User: What is the target, and where is the site?

Advisor: It is Caenorhabditis elegans profilin-1, an actin-binding protein. The site spans helices, strands and loops. All structures and outcomes here are computed, not measured.

User: The binder is a nanobody, and both chains are numbered sequentially.

Target: MSGWNAYIDTMTAAAPSIKRCAIVGAADGSVWARTEADNVFKASEEELKTFVALFNDVTQVPAKGADIEGVHYVVPRTEESLIFGKKENTGFFAVKTKSAVLIAVYEGPNEVAAQVRKAVESMQTYLNNAGY

Starting binder: QVQLQESGGGLVQPGGSLRLSCAASGFTFDDYWMYWVRQAPEKGLEWVSTISSSGSRTYYKDSVKGRFTVSRDNAKNTLYLQMNSLKPEDAAQYYCAADTREVGWPEYRGQGTQVTVSS

Computed backbone of the complex, before any changes:
Amino acid sequence: MSGWNAYIDTMTAAAPSIKRCAIVGAADGSVWARTEADNVFKASEEELKTFVALFNDVTQVPAKGADIEGVHYVVPRTEESLIFGKKENTGFFAVKTKSAVLIAVYEGPNEVAAQVRKAVESMQTYLNNAGY
Amino acid sequence: QVQLQESGGGLVQPGGSLRLSCAASGFTFDDYWMYWVRQAPEKGLEWVSTISSSGSRTYYKDSVKGRFTVSRDNAKNTLYLQMNSLKPEDAAQYYCAADTREVGWPEYRGQGTQVTVSS
Repeated sequence: MSGWNAYIDTMTAAAPSIKRCAIVGAADGSVWARTEADNVFKASEEELKTFVALFNDVTQVPAKGADIEGVHYVVPRTEESLIFGKKENTGFFAVKTKSAVLIAVYEGPNEVAAQVRKAVESMQTYLNNAGY
Repeated sequence: QVQLQESGGGLVQPGGSLRLSCAASGFTFDDYWMYWVRQAPEKGLEWVSTISSSGSRTYYKDSVKGRFTVSRDNAKNTLYLQMNSLKPEDAAQYYCAADTREVGWPEYRGQGTQVTVSS
């Protein structure tokens, strides 16, 4: 088990509504850790490389949205280190740290989405403070 | 209790213009990001535009970028959508919504305002 799996466990414990999540390298989208077994996070290397590159200029993302696990999401706004998207009753939050991008996929109403955002942003802050 | 009232819709020819308004009450308007969404018959809800609480940042769906302009007047608690160069595919019921949960997904209120583009 990689040391990065502990951060996956921390995020999923903080927001149990997270269906799948991953920690990927910000430079190339390489997977450092992800949910496994019954909740495997499945995104191709090409998709993840394209996805993390969106953080090079988040202001361009809303025009066309974003793809994760082969699913296209509407991105109605972004923030400097945050991209989030929605499709029907599902969505994602993605945050960039110094070295990584954290991605969490969830299903549920806006109350659920708010919990997932808090969990992902708490981990973002922790990793940034730790130098990652 | 958030209340949003859309107005300004109507019938317009292709290439025409309309200006939609959204009067807001029941909350501190300038604290919230605001959204325009639309729904055509037998279609799902479609995001159109977003504006930050101060009005300093705006975002548009690619198909309306350059044609639509979102704005707000925080002194009047009013959100606007200037729609130029209207196309038949823009015909829909238009709703405004506030981002009350900081998750970026818009809410809508009331009946909206109808935009019809005759071809």

Does Thr100Asp/Val103Ala, in the binder's CDR3 loop, reduce predicted affinity?

Advisor: Thr100 has no stable contact, while Val103 rests against target Asn110, Ala113 and Ala114. Yes, predicted affinity decreases. Asp100 grazes target Asn110, the only partner Ala103 keeps, so lost packing may contribute.

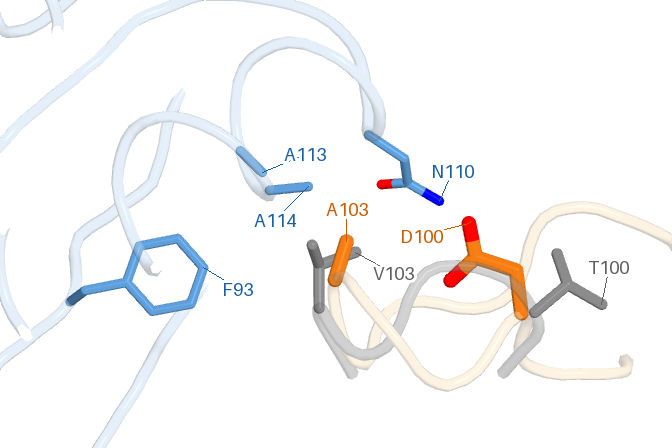
Thr100Asp/Val103Ala near target Asn110, Ala113 and Ala114, with old side chains gray, new ones orange and target residues blue. Throughout, dashed lines are the polar contacts of just the one model drawn; a bond that most other predictions lack is treated as absent in the text.

User: True or false: Lys61Ala is predicted to bind less tightly than the baseline, the best design so far.

Advisor: Framework Lys61 only brushes target Ala63. True, predicted binding is weaker. Ala61 makes no lasting contact, and binder Asp62 loses its backbone hydrogen bond to target Ala63, suggesting that the lysine helps position its neighbour.

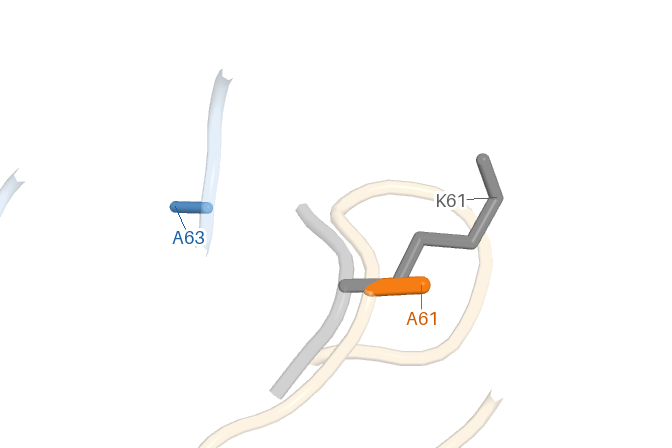
Lys61Ala beside target Ala63.

User: Is the Thr100Asp/Arg101Lys/Val103Ala mutant expected to be a poorer binder?

Advisor: This adds to the earlier pair a substitution at CDR3 Arg101, which leans on target Asn110. Yes, it is predicted to be poorer. Lys101 and Ala103 merely skim the target and Asp100 stays unengaged, again suggesting lost packing.

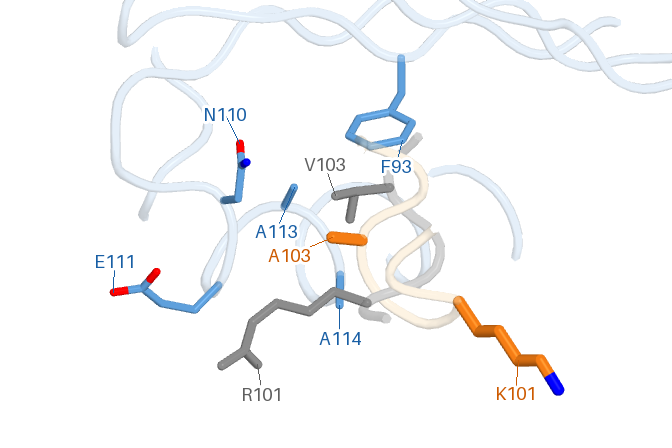
Arg101Lys/Val103Ala near target Asn110, Ala113 and Ala114.

User: What is the effect of Val103Ala/Pro106Glu/Glu107Asp?

Advisor: Of these CDR3 residues, only Val103 steadily touches the target. Positive, by prediction, and this mutant becomes the baseline. Glu106 hydrogen-bonds to the backbone of target Asn110, which proline's side chain cannot do. The backbones of binder Ala103 and Gly104 bond to target Lys86 and Asn110 respectively. These bonds may outweigh alanine's reduced packing, though no substitution is isolated.

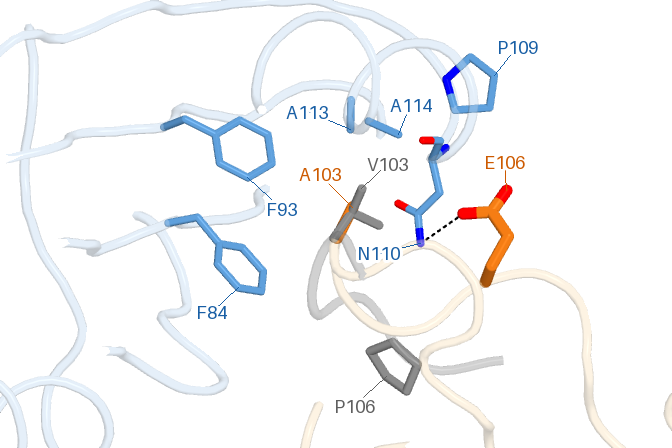
Val103Ala/Pro106Glu near target Pro109, Asn110 and Ala113.

User: Comment on whether Arg101Asn/Ala103Met favours or disfavours predicted binding.

Advisor: Arg101 lies against target Asn110 and Glu111, and Ala103 against target Asn110 and Ala113. The pair disfavours modelled binding. Met103 additionally reaches target Phe93, Ala114 and Arg117, but Asn101 hardly engages, and binder Glu102 and Gly104 lose backbone hydrogen bonds. The extra packing apparently fails to compensate.

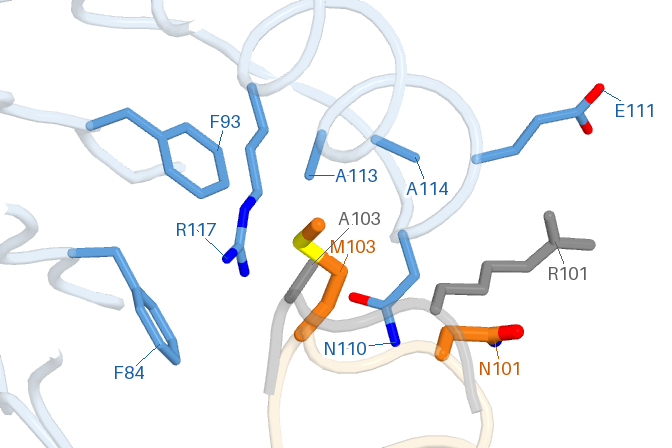
Arg101Asn/Ala103Met near target Phe93, Asn110 and Arg117.

User: Is Arg57Ser/Tyr59His/Ala103Leu predicted to improve on the baseline?

Advisor: In CDR2, Arg57 grazes target Thr59 and Thr78, while Tyr59 covers target Thr59, Pro62 and Arg77. Ala103 sits as before. No, it is a large predicted step backward. Ser57 disengages, His59 keeps only target Pro62, and Leu103 gains packing. Losing tyrosine's broad ring may matter, but the effects cannot be separated.

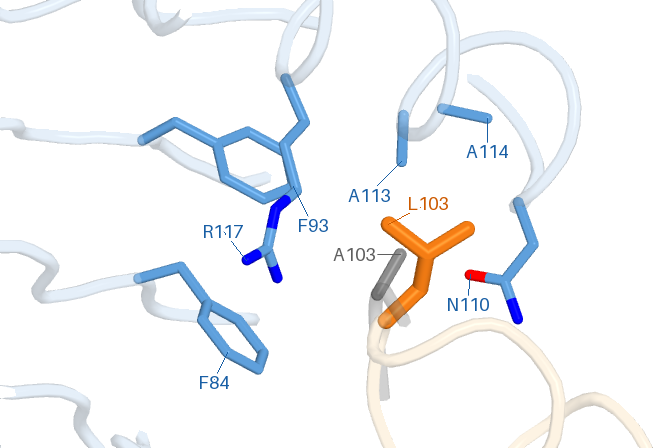
Ala103Leu near target Phe93, Ala113 and Ala114.

User: Does Asp99Glu/Thr100Asp/Arg101Lys reduce computed affinity?

Advisor: In CDR3, Asp99 forms a salt bridge with target Arg77, Thr100 is unengaged, and Arg101 meets target Asn110 and Glu111. No, predicted affinity increases, and all three carry forward. Glu99 keeps the bridge and also packs against that arginine, Asp100 meets target Asn110, and Lys101 brushes target Arg117. Glutamate's longer reach may help, although three backbone hydrogen bonds disappear and the contacts explain the gain only partly.

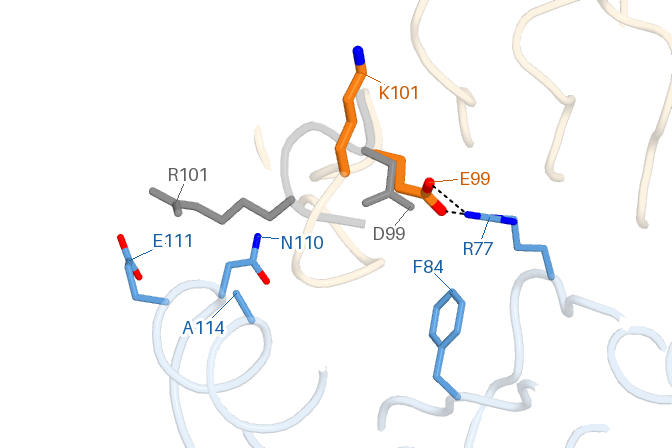
Asp99Glu/Arg101Lys near target Arg77, Asn110 and Glu111.

User: True or false: Trp33Ala is expected to bind less tightly than the baseline.

Advisor: Trp33, in CDR1, lies against target Arg77. True, predicted binding is far weaker, and no reliable bound arrangement emerges. The indole probably gives the arginine a flat, electron-rich surface that alanine cannot supply.

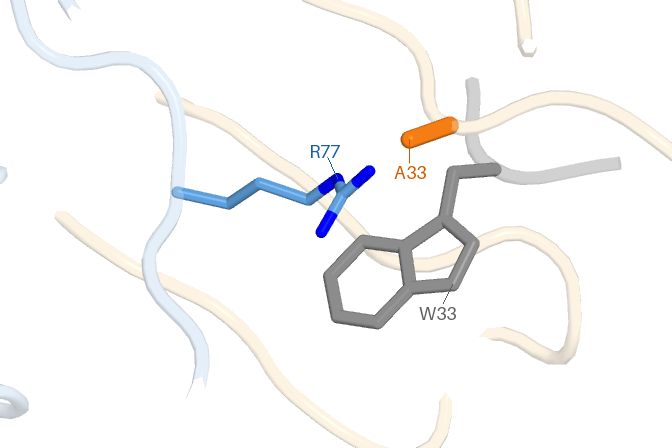
Trp33Ala beside target Arg77.

User: Is Glu102Asp/Ala103Val predicted to be a poorer binder?

Advisor: In CDR3, Glu102 skims target Ala114 and Arg117, and Ala103 now touches only target Asn110. No, it is a better predicted binder and becomes the baseline. The backbones of Asp102 and Val103 hydrogen-bond to target Arg117 and Lys86 respectively. Val103 also nestles among target Phe93, Asn110, Ala113, Ala114 and Arg117. Its compact branch plausibly suits this partly nonpolar patch, though either substitution could contribute.

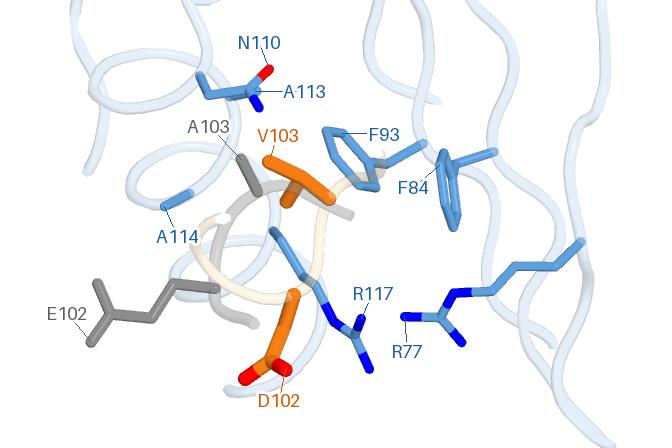
Glu102Asp/Ala103Val near target Phe93, Ala114 and Arg117.

User: What does Gln39Arg/Arg109Trp do to modelled binding?

Advisor: Neither framework residue has a regular target partner. Negative, though only slightly, in the prediction. Neither replacement finds a partner. Binder Asp62 loses its packing against target Lys64, with no evident link to either substitution.

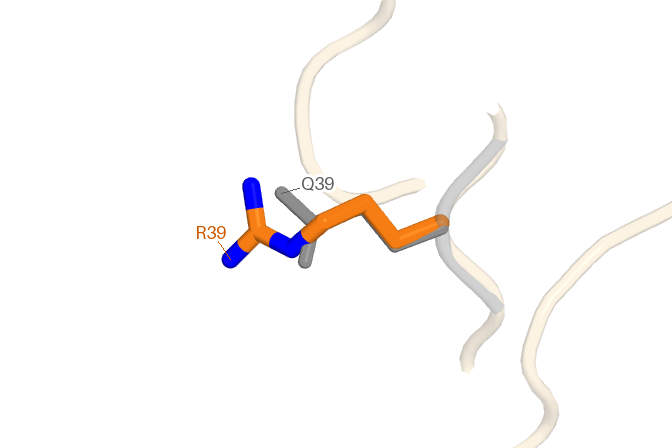
Gln39Arg, with no target residue close enough to draw.

User: Does Leu45Pro/Val70Ile favour or disfavour predicted binding?

Advisor: Both are framework residues without stable target contacts. It does neither in the model, so the baseline stays. The replacements also remain off the interface, which may explain the tolerance.

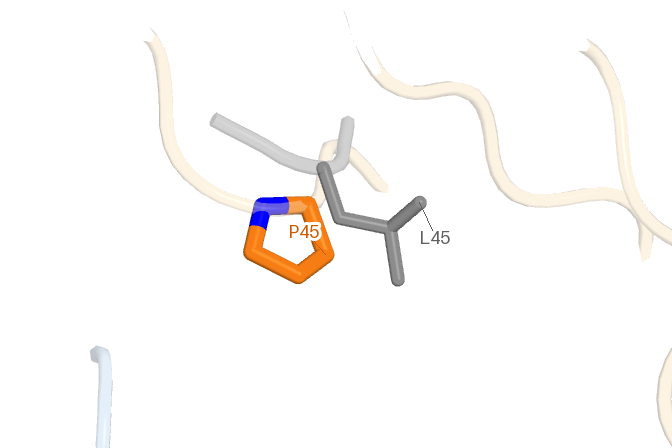
Leu45Pro, with no target residue near enough to show.

User: Is Lys61Ala/Lys101His predicted to be an improvement?

Advisor: Lys61 brushes target Ala63, and Lys101 now rests on target Asn110, Glu111 and Ala114. No, it is predicted to be far worse, with no trustworthy placement from which to read contacts. Lys61Ala is unfavourable alone in the starting design, so it may contribute here.

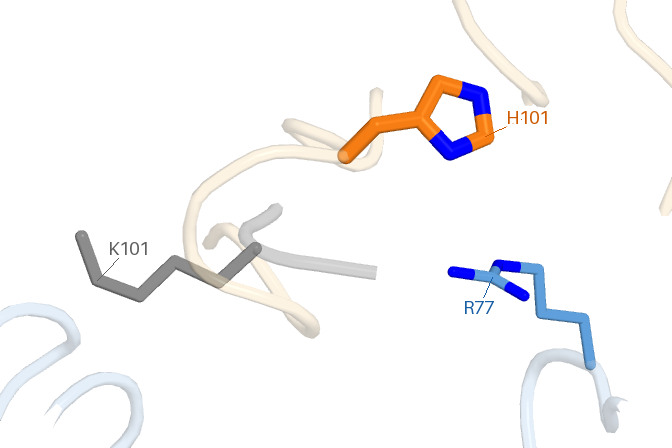
Lys101His with target Arg77, the old binder overlaid on the new pose.

User: Does Leu11Met/Gln93Leu/Lys101His reduce computed affinity?

Advisor: Framework Leu11 and Gln93 lie off the interface, and Lys101 has the partners just named. No, predicted affinity seems steady, and the baseline is kept. His101 retains target Glu111 and Ala114. Histidine thus appears tolerable, which points to Lys61Ala, or the combination, for the previous loss.

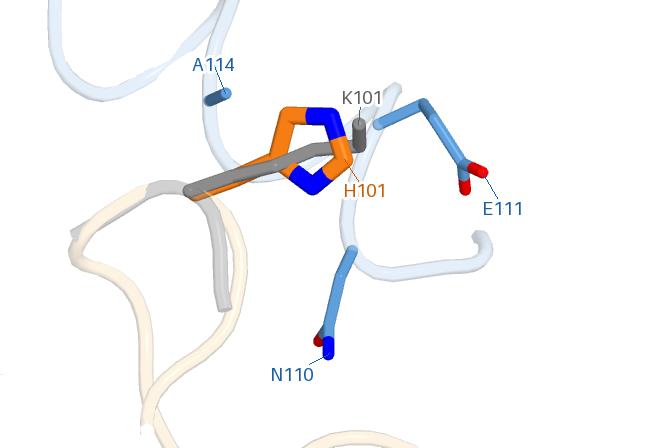
Lys101His near target Asn110, Glu111 and Ala114.

User: True or false: Tyr35Leu/Trp105Val/Glu106Leu is predicted to bind less tightly than the baseline.

Advisor: CDR1 Tyr35 and CDR3 Trp105 both press on target Pro76. Tyr35 hydrogen-bonds to target Arg77, and Trp105 and Glu106 to target Asn110. True, it is expected to bind far less tightly, with no dependable pose. Removing two aromatic side chains and a carboxylate probably costs both packing and hydrogen bonds, though each share is unknown.

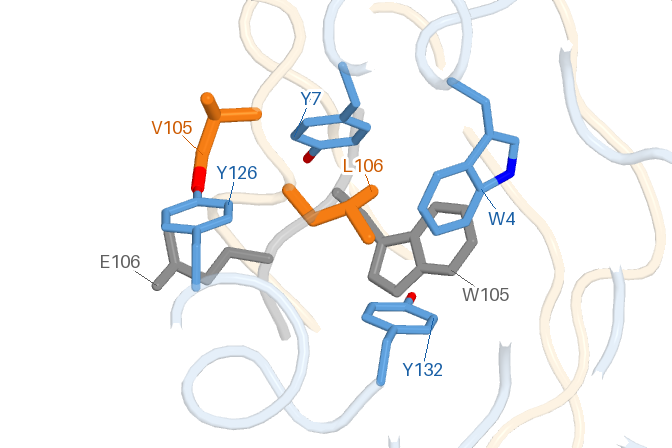
Trp105Val/Glu106Leu with target Trp4, Tyr7, Tyr126 and Tyr132, the old binder overlaid on the new pose.

User: Which design is best overall?

Advisor: The one carrying Asp99Glu/Thr100Asp/Arg101Lys/Glu102Asp/Pro106Glu/Glu107Asp, with valine restored at 103. It is predicted to bind far better than the start.

Final binder: QVQLQESGGGLVQPGGSLRLSCAASGFTFDDYWMYWVRQAPEKGLEWVSTISSSGSRTYYKDSVKGRFTVSRDNAKNTLYLQMNSLKPEDAAQYYCAAEDKDVGWEDYRGQGTQVTVSS

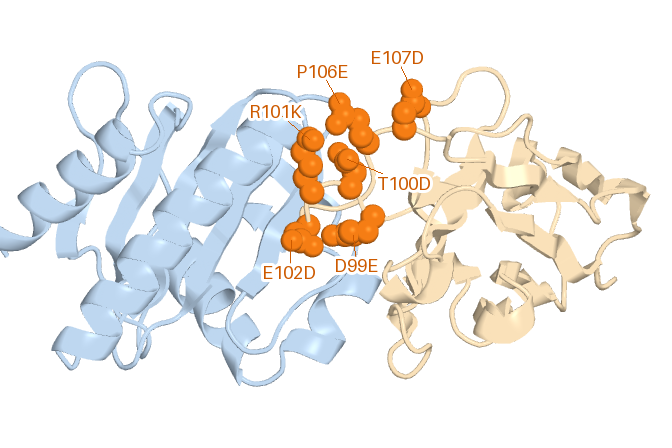
The final complex, with the target pale blue, the binder pale orange and side chains that differ from the start as orange spheres.

User: What does this target want from a binder?

Advisor: The predictions favour surrounding target Pro76 and Arg77 with aromatics, namely binder Trp33, Tyr35, Trp47, Tyr59 and Trp105, plus an acid at 99. Of these, only Trp33 is tested alone.

Around target Asn110, they favour a CDR3 rich in hydrogen bonds, through Asp100, Glu106 and the loop's backbone, with a compact hydrophobic valine at 103 and lysine or histidine at 101. These preferences come from combined substitutions.

In the binder's framework, they favour keeping Lys61 beside Asp62, which engages target Ala63 and Lys64. They argue against shrinking the interface aromatics or counting on extra bulk at 103, and show no gain from the framework substitutions away from the site.